The target was a bacterial DUF501 domain-containing protein.

Target sequence: MYLGGSGYLKDLEIVRKQIRKRISGFLKVSRRCRWGYPQVIMCYPLKEGKPFPTLYWLTCPYLNKCIGELESKGVILSLAKKVQDDIGIRRRLERANNEYARMRFSLLSDSIKEFLREKFPSYLESIRDRGIGGVSSTEGIKCLHAHLAYSLAGGETPVGEEVLKLLPSVECLDSPKCAMIESCR

Starting minibinder sequence: MSRREKIKEKAQLLARILYNDAVDMESSGGYSPKSVKTIIEMTIFYIEELIRDLEEEEAEEEEEE

Co-folded model of the target and the binder:
Amino acid sequence: MYLGGSGYLKDLEIVRKQIRKRISGFLKVSRRCRWGYPQVIMCYPLKEGKPFPTLYWLTCPYLNKCIGELESKGVILSLAKKVQDDIGIRRRLERANNEYARMRFSLLSDSIKEFLREKFPSYLESIRDRGIGGVSSTEGIKCLHAHLAYSLAGGETPVGEEVLKLLPSVECLDSPKCAMIESCR
Amino acid sequence: MSRREKIKEKAQLLARILYNDAVDMESSGGYSPKSVKTIIEMTIFYIEELIRDLEEEEAEEEEEE
Repeated sequence: MYLGGSGYLKDLEIVRKQIRKRISGFLKVSRRCRWGYPQVIMCYPLKEGKPFPTLYWLTCPYLNKCIGELESKGVILSLAKKVQDDIGIRRRLERANNEYARMRFSLLSDSIKEFLREKFPSYLESIRDRGIGGVSSTEGIKCLHAHLAYSLAGGETPVGEEVLKLLPSVECLDSPKCAMIESCR
Repeated sequence: MSRREKIKEKAQLLARILYNDAVDMESSGGYSPKSVKTIIEMTIFYIEELIRDLEEEEAEEEEEE
């Protein structure tokens, strides 16, 4: 048995360079740009034996920069107010958080669920119940990165939908920035 | 999904989890004896599940023959 899937180690190396740190729990690439570089990865819910609630991680440097700019402009607060003011958006967000949590929970085998239930029940509860960005059921929006990543991976989230409307593009505009990153040490 | 394909997916998942945790140990500063013990215990539980799945596949193949 090997690590599986052709290119897993190549993808991991590229992702490490994209975010300039080690990635815990990297399982696979869930979204690539048109040049074939990772934009979103799927992560295992345990990091070093502890809960890691982020199922989809945004790795694209261009998108991360765009999200940083949106957050600095107060977009989290404006979207949180929109959610607070509209029961329909609130219900869509609740469904998004629940589906995200269900998908993450399904990555745990029955044996691992049993182990956690017996030895670390709070870990199991966190993986089962935390929403997008690690929110509890009563919390709103913690970060835009997680919502955009979920949307790009094919999930439905009203926050990710609004973020997509605010982006000038979901991909680098002129040339693949990751080609230069791939060639760097 | 067939039992054989499920076993393959579970084995690939285990390999990736262990590889990522080993790389994190190499970086230092993040692991305690408790964390390593927890990873080992989870790995044992996971391996035991894979063995049960393989034994069930063997039993099913013998019945079909």

Every structure and binding outcome here was predicted by computation, and none was measured.

## Step 1: R16H

Under R16H, in the binder's first helix, interaction with the target was predicted to be disfavoured. Neither the starting design nor the variant could be placed reliably on the target, so no contacts explained the drop. The start remained the running best.

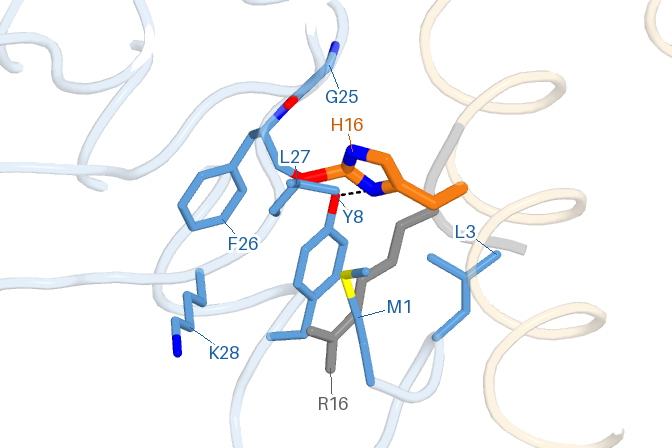
R16H near target Y8, F26 and L27, with the old side chain in gray, the new one in orange and target residues in blue. Here and below, any dashes link polar atoms that lie close in one sampled model; the discussion ignores those that don't recur across predictions.

## Step 2: R16E

R16E was evaluated next, and the predicted effect on binding was unfavourable. It reversed the charge at the same position, but the binder's placement stayed too uncertain to show why that hurt.

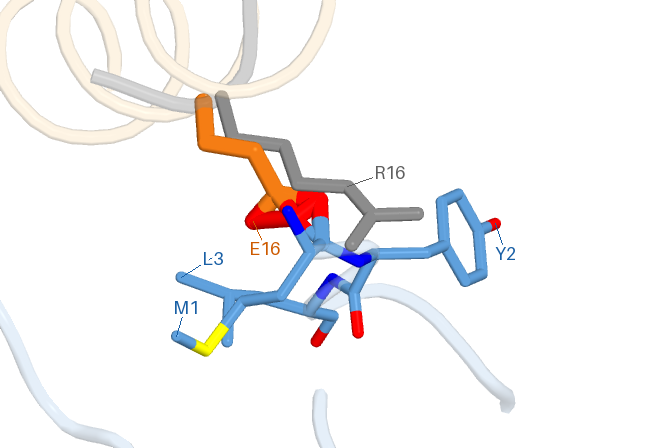
R16E near target M1, Y2 and L3, with the old binder laid onto the new pose.

## Step 3: R16Y

Here R16Y lowered predicted binding, again without a dependable pose. Histidine, glutamate and tyrosine all gave up arginine's flexible, positively charged side chain, which suggested that something about it was useful.

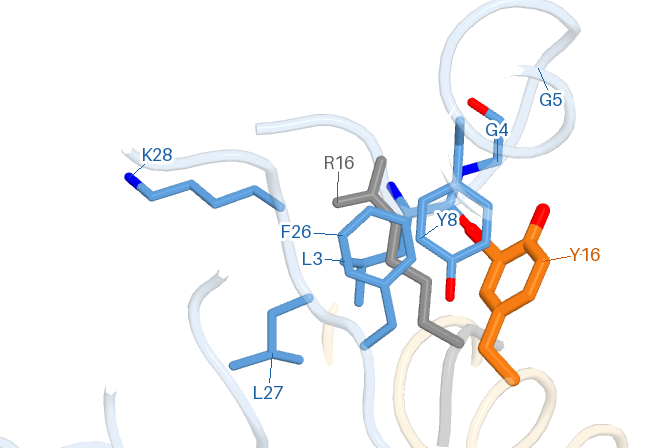
R16Y near target L3, Y8, F26 and L27.

## Step 4: N20D

Against the target, N20D was predicted to perform worse than the running best. It turned a neutral amide on the first helix into a negative carboxylate of similar size. With the complex still unresolved, the cause remained open.

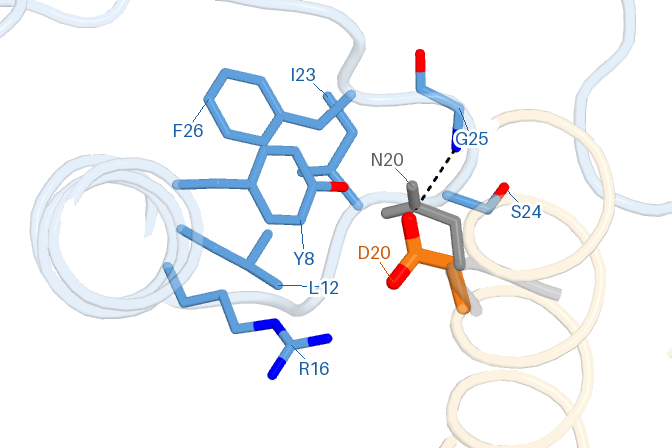
N20D near target Y8, S24, G25 and F26.

## Step 5: S35T

S35T, in the second helix, was likely an improvement. The binder now took up a well-defined position, with its T35 resting against target E48. Threonine adds a methyl group to serine, and that extra surface may have helped seat the helix. The variant became the running best.

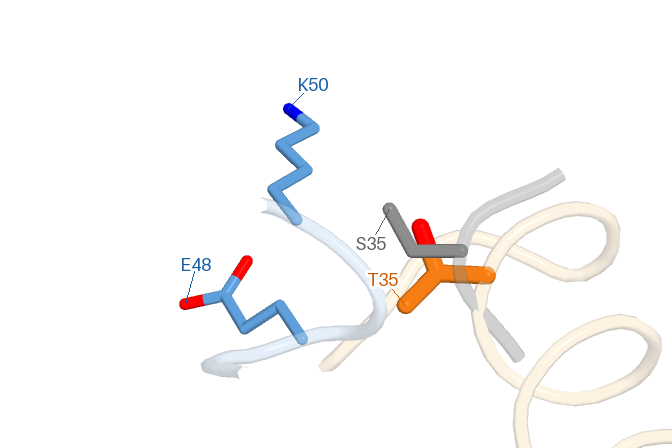
S35T beside target E48 and K50.

## Step 6: E49H

For E49H, predicted affinity fell relative to the running best. Binder E49, on the second helix, had hydrogen-bonded to target S109 and S111, including the S111 backbone, despite lying near the negative target D110. With histidine, the pose became uncertain. The carboxylate's hydrogen bonds were probably worth more than the nearby repulsion cost.

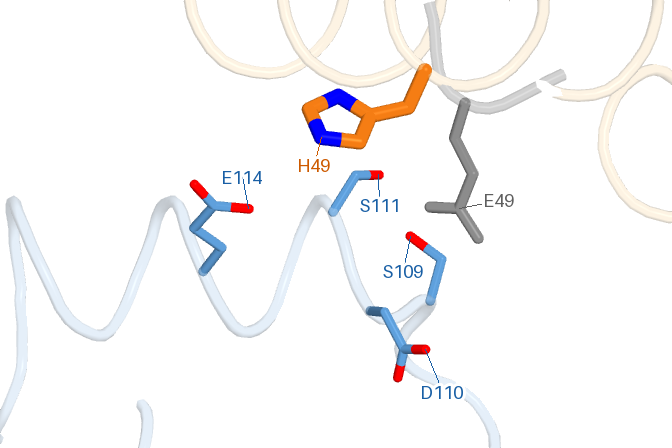
E49H beside target S109, D110 and S111.

## Step 7: R16K

Under R16K, the modelled interaction was favoured. Like arginine, the binder's lysine lay against target Y8 and hydrogen-bonded to the backbone of target L27, but it also packed against L27. Elsewhere, binder D24 came near the like-charged target E48.

Unlike the earlier replacements here, lysine preserved both flexibility and positive charge, and its smaller tip may have fitted more snugly. K16 was carried forward.

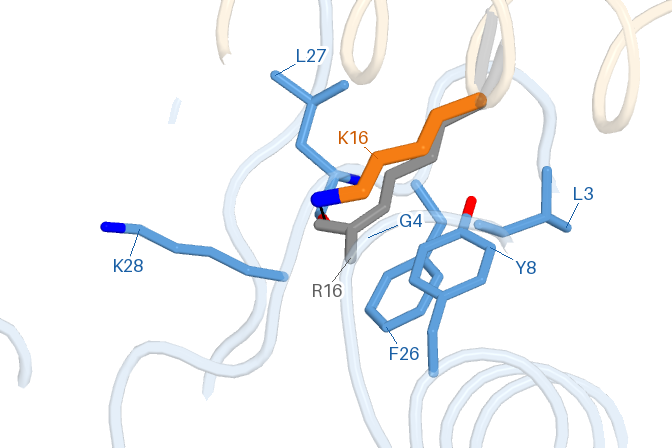
R16K among target L3, Y8 and L27.

## Step 8: I17V and Y46H

I17V and Y46H were evaluated together, and the computed call was strongly unfavourable. On the binder's first helix, I17 had leaned on target Y44, while Y46 on the second had covered target S109 and I112. The variant had no reliable placement. Both substitutions trimmed nonpolar surface, a plausible cause, but neither could be blamed alone.

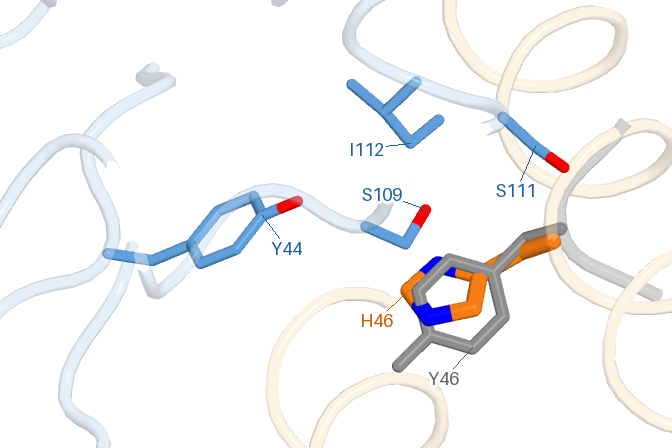
Y46H near target Y44, S109 and I112.

## Step 9: V23A

Here V23A kept predicted binding about steady. Valine at this first-helix position only grazed target R16, and so did alanine, suggesting that the extra methyl groups contributed little. The running best was unchanged.

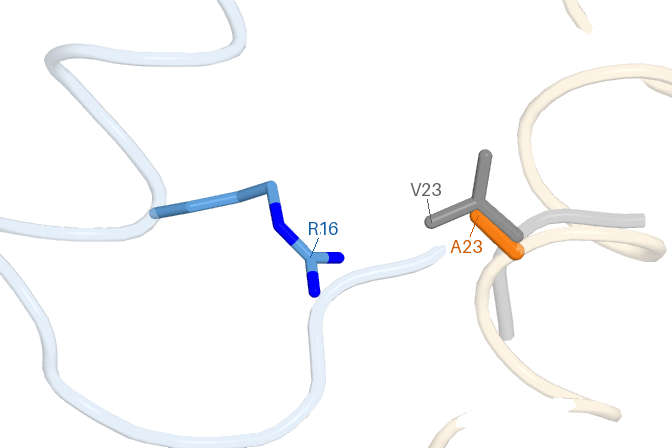
V23A near target R16.

## Step 10: F45L and E61K

The variant with F45L and E61K, both in the second helix, was predicted to outperform the running best. Binder F45 had contacted target S111 and F115, with a backbone hydrogen bond to S111, whereas leucine retained only the F115 contact. Binder position 61 had no lasting contact before or after.

Elsewhere, binder R52 gained a hydrogen bond to target S111. Binder D24 replaced D21 as the hydrogen-bond partner of target S24 and moved clear of target E48, while binder N20 lost its packing against target F26. The smaller leucine may have let the interface resettle, though the charge reversal could also have mattered. Both substitutions were kept.

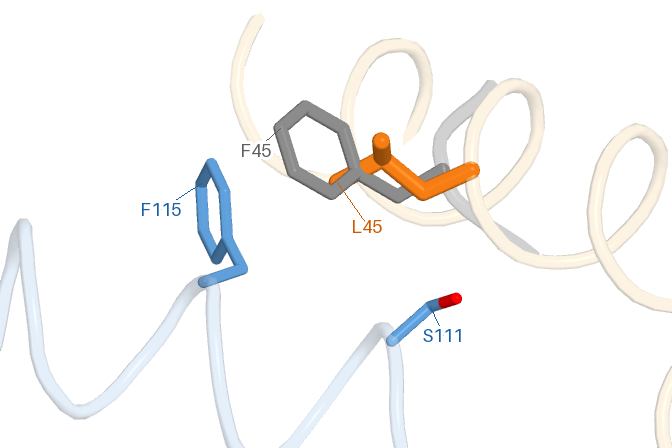
F45L beside target S111 and F115.

## Step 11: Y46K

Y46K was likely a setback. Lysine still reached target I112 but lost tyrosine's contact with target S109. Gains elsewhere, including binder Y19 against target L3 and binder L45 against target I112, did not make up the difference. A charged tip was perhaps a poor match for this partly nonpolar patch.

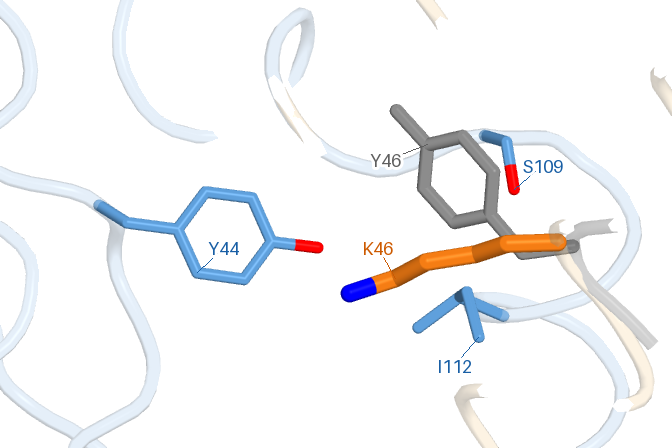
Y46K near target Y44, S109 and I112.

## Step 12: V23E

For V23E, predicted affinity rose sharply. Valine had made no consistent contact in the running best, but glutamate formed a salt bridge with target R16, apparently supplying the reach and charge that valine and alanine lacked.

Along the same helix, binder Y19 and N20 gained packing against target L3 and F26, respectively, and the hydrogen bond to target S24 passed from binder D24 back to D21. This became the running best.

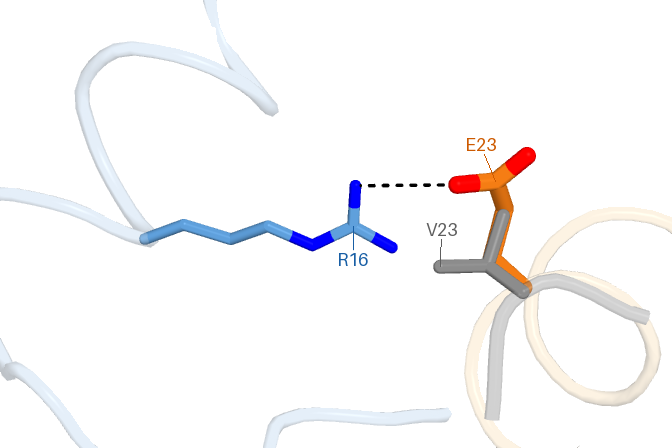
V23E beside target R16.

## Step 13: I17T

Under I17T, interaction was predicted to be heavily disfavoured. Binder I17 had sat against the ring of target Y44, and with the smaller, more polar threonine the complex could no longer be modelled with confidence. That pointed to a need for hydrophobic bulk here, consistent with the earlier pair that included I17V.

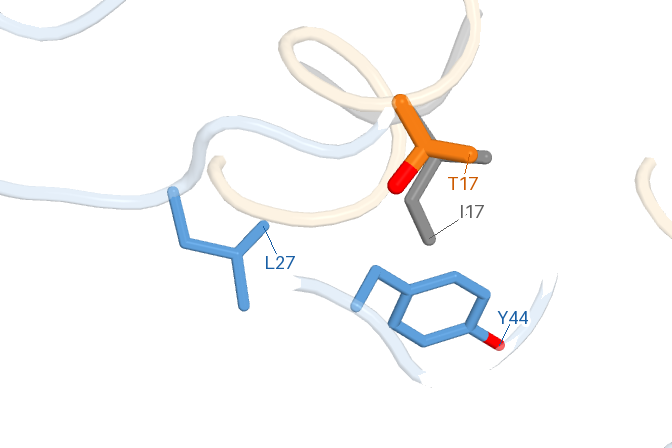
I17T near target L27 and Y44, with the variant laid onto the earlier design's pose.

## Step 14: E23L

E23L was assessed for its effect on binding, and the prediction was unfavourable. Leucine nestled against target L12 and R16 but gave up the salt bridge. Binder D24 paired with target R16 instead, while binder Y19 lost target L3 and binder D21 lost its hydrogen bond to target S24. Nonpolar contact seemed a poor trade for a well-placed negative charge.

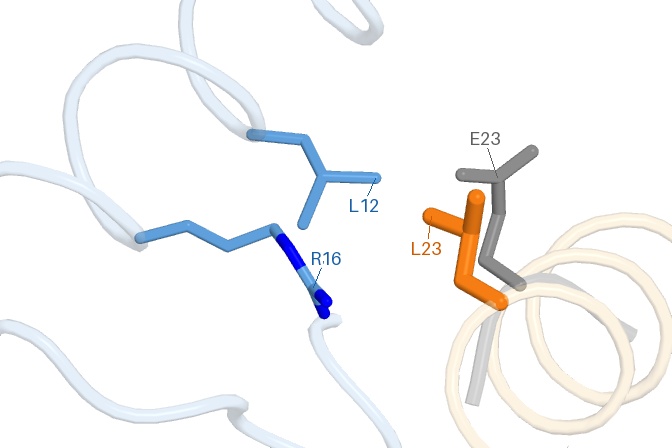
E23L beside target L12 and R16.

## Step 15: Y46M

Here Y46M left predicted binding roughly level. Methionine held on to target I112 but not S109, and binder E49 lost a hydrogen bond to the backbone of target D110. Lysine had also kept only I112 and had fared worse, so hydrophobic character probably mattered more than the S109 contact. The running best retained tyrosine.

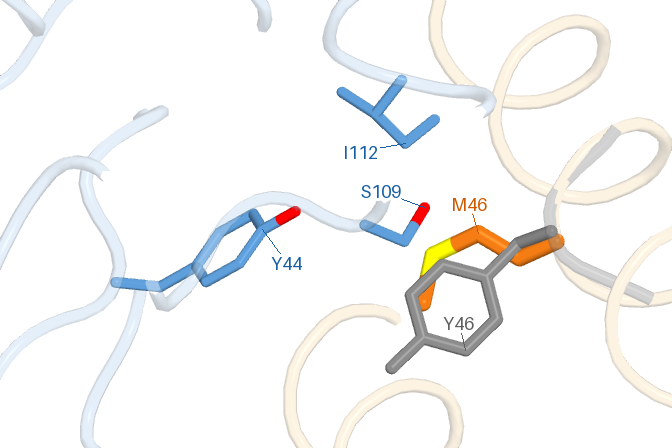
Y46M near target Y44, S109 and I112.

## Step 16: E9N

Against the target, E9N was predicted to perform far worse than the running best. Binder E9, on the first helix, had no persistent target contact, yet the variant lost its well-defined pose. The contacts did not explain this. Asparagine suits helices less well than glutamate, so an effect on the binder's own fold was one possibility.

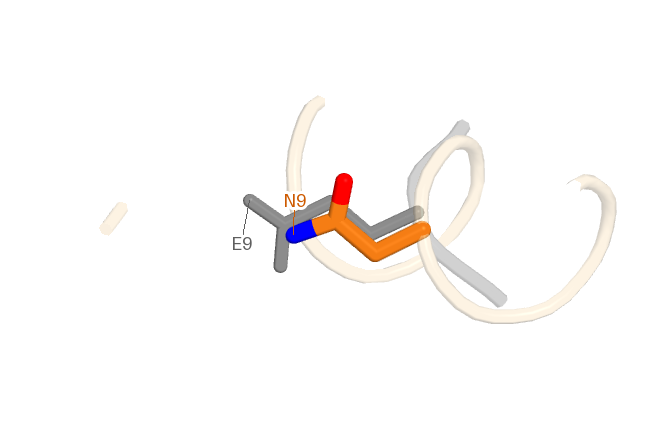
E9N, with the variant laid onto the earlier design's pose and no target residue close enough to be drawn.

## Step 17: S27T

S27T was likely a wash. Serine at this first-helix position had no regular partner on the target, and threonine merely brushed target R16, apparently too lightly to matter. It was not adopted.

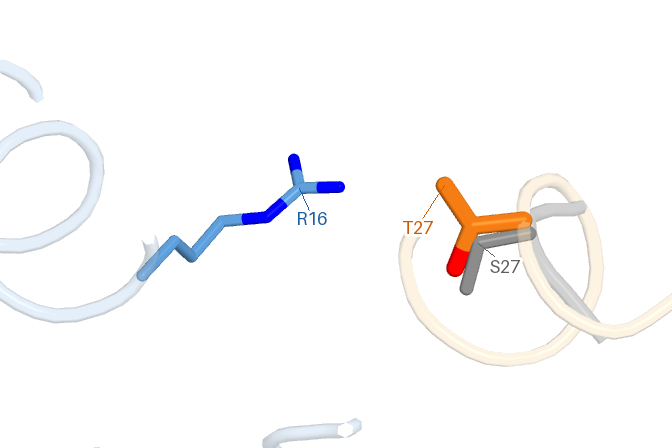
S27T near target R16.

## The final design and what the target wants

The overall best came from step 12. It carried R16K, V23E, S35T, F45L and E61K, had a confidently modelled interface, and was predicted to bind far better than the start.

Final sequence: MSRREKIKEKAQLLAKILYNDAEDMESSGGYSPKTVKTIIEMTILYIEELIRDLEEEEAEKEEEE

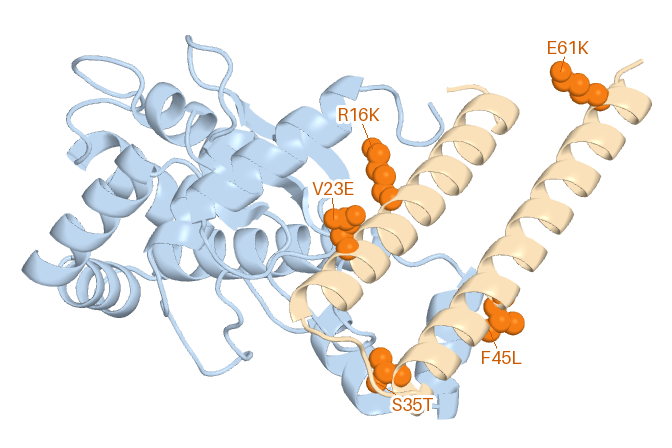
The whole final complex, with the target in pale blue, the binder in pale orange and side chains that differ from the start as orange spheres.

On the binder's first helix, the predictions favoured lysine at 16 against target Y8 and L27, isoleucine at 17 against target Y44, and especially glutamate at 23 opposite target R16. Binder L13 and Y19 added nonpolar packing, N20 and D21 supplied hydrogen bonds, and D24 formed a salt bridge with target R22.

On the second helix, they favoured threonine at 35 beside target E48, a large uncharged residue such as tyrosine or methionine at 46 against target I112, and glutamate at 49 to hydrogen-bond with target S109 and S111. Binder T38, M42 and L45 gathered around target F115, although none was tested on its own.

The predictions argued against histidine, glutamate or tyrosine at binder position 16, aspartate at 20, leucine at 23, lysine at 46 and histidine at 49. The costliest single substitutions were a small polar residue at 17 and asparagine at 9, so even a position with no steady target contact deserves care.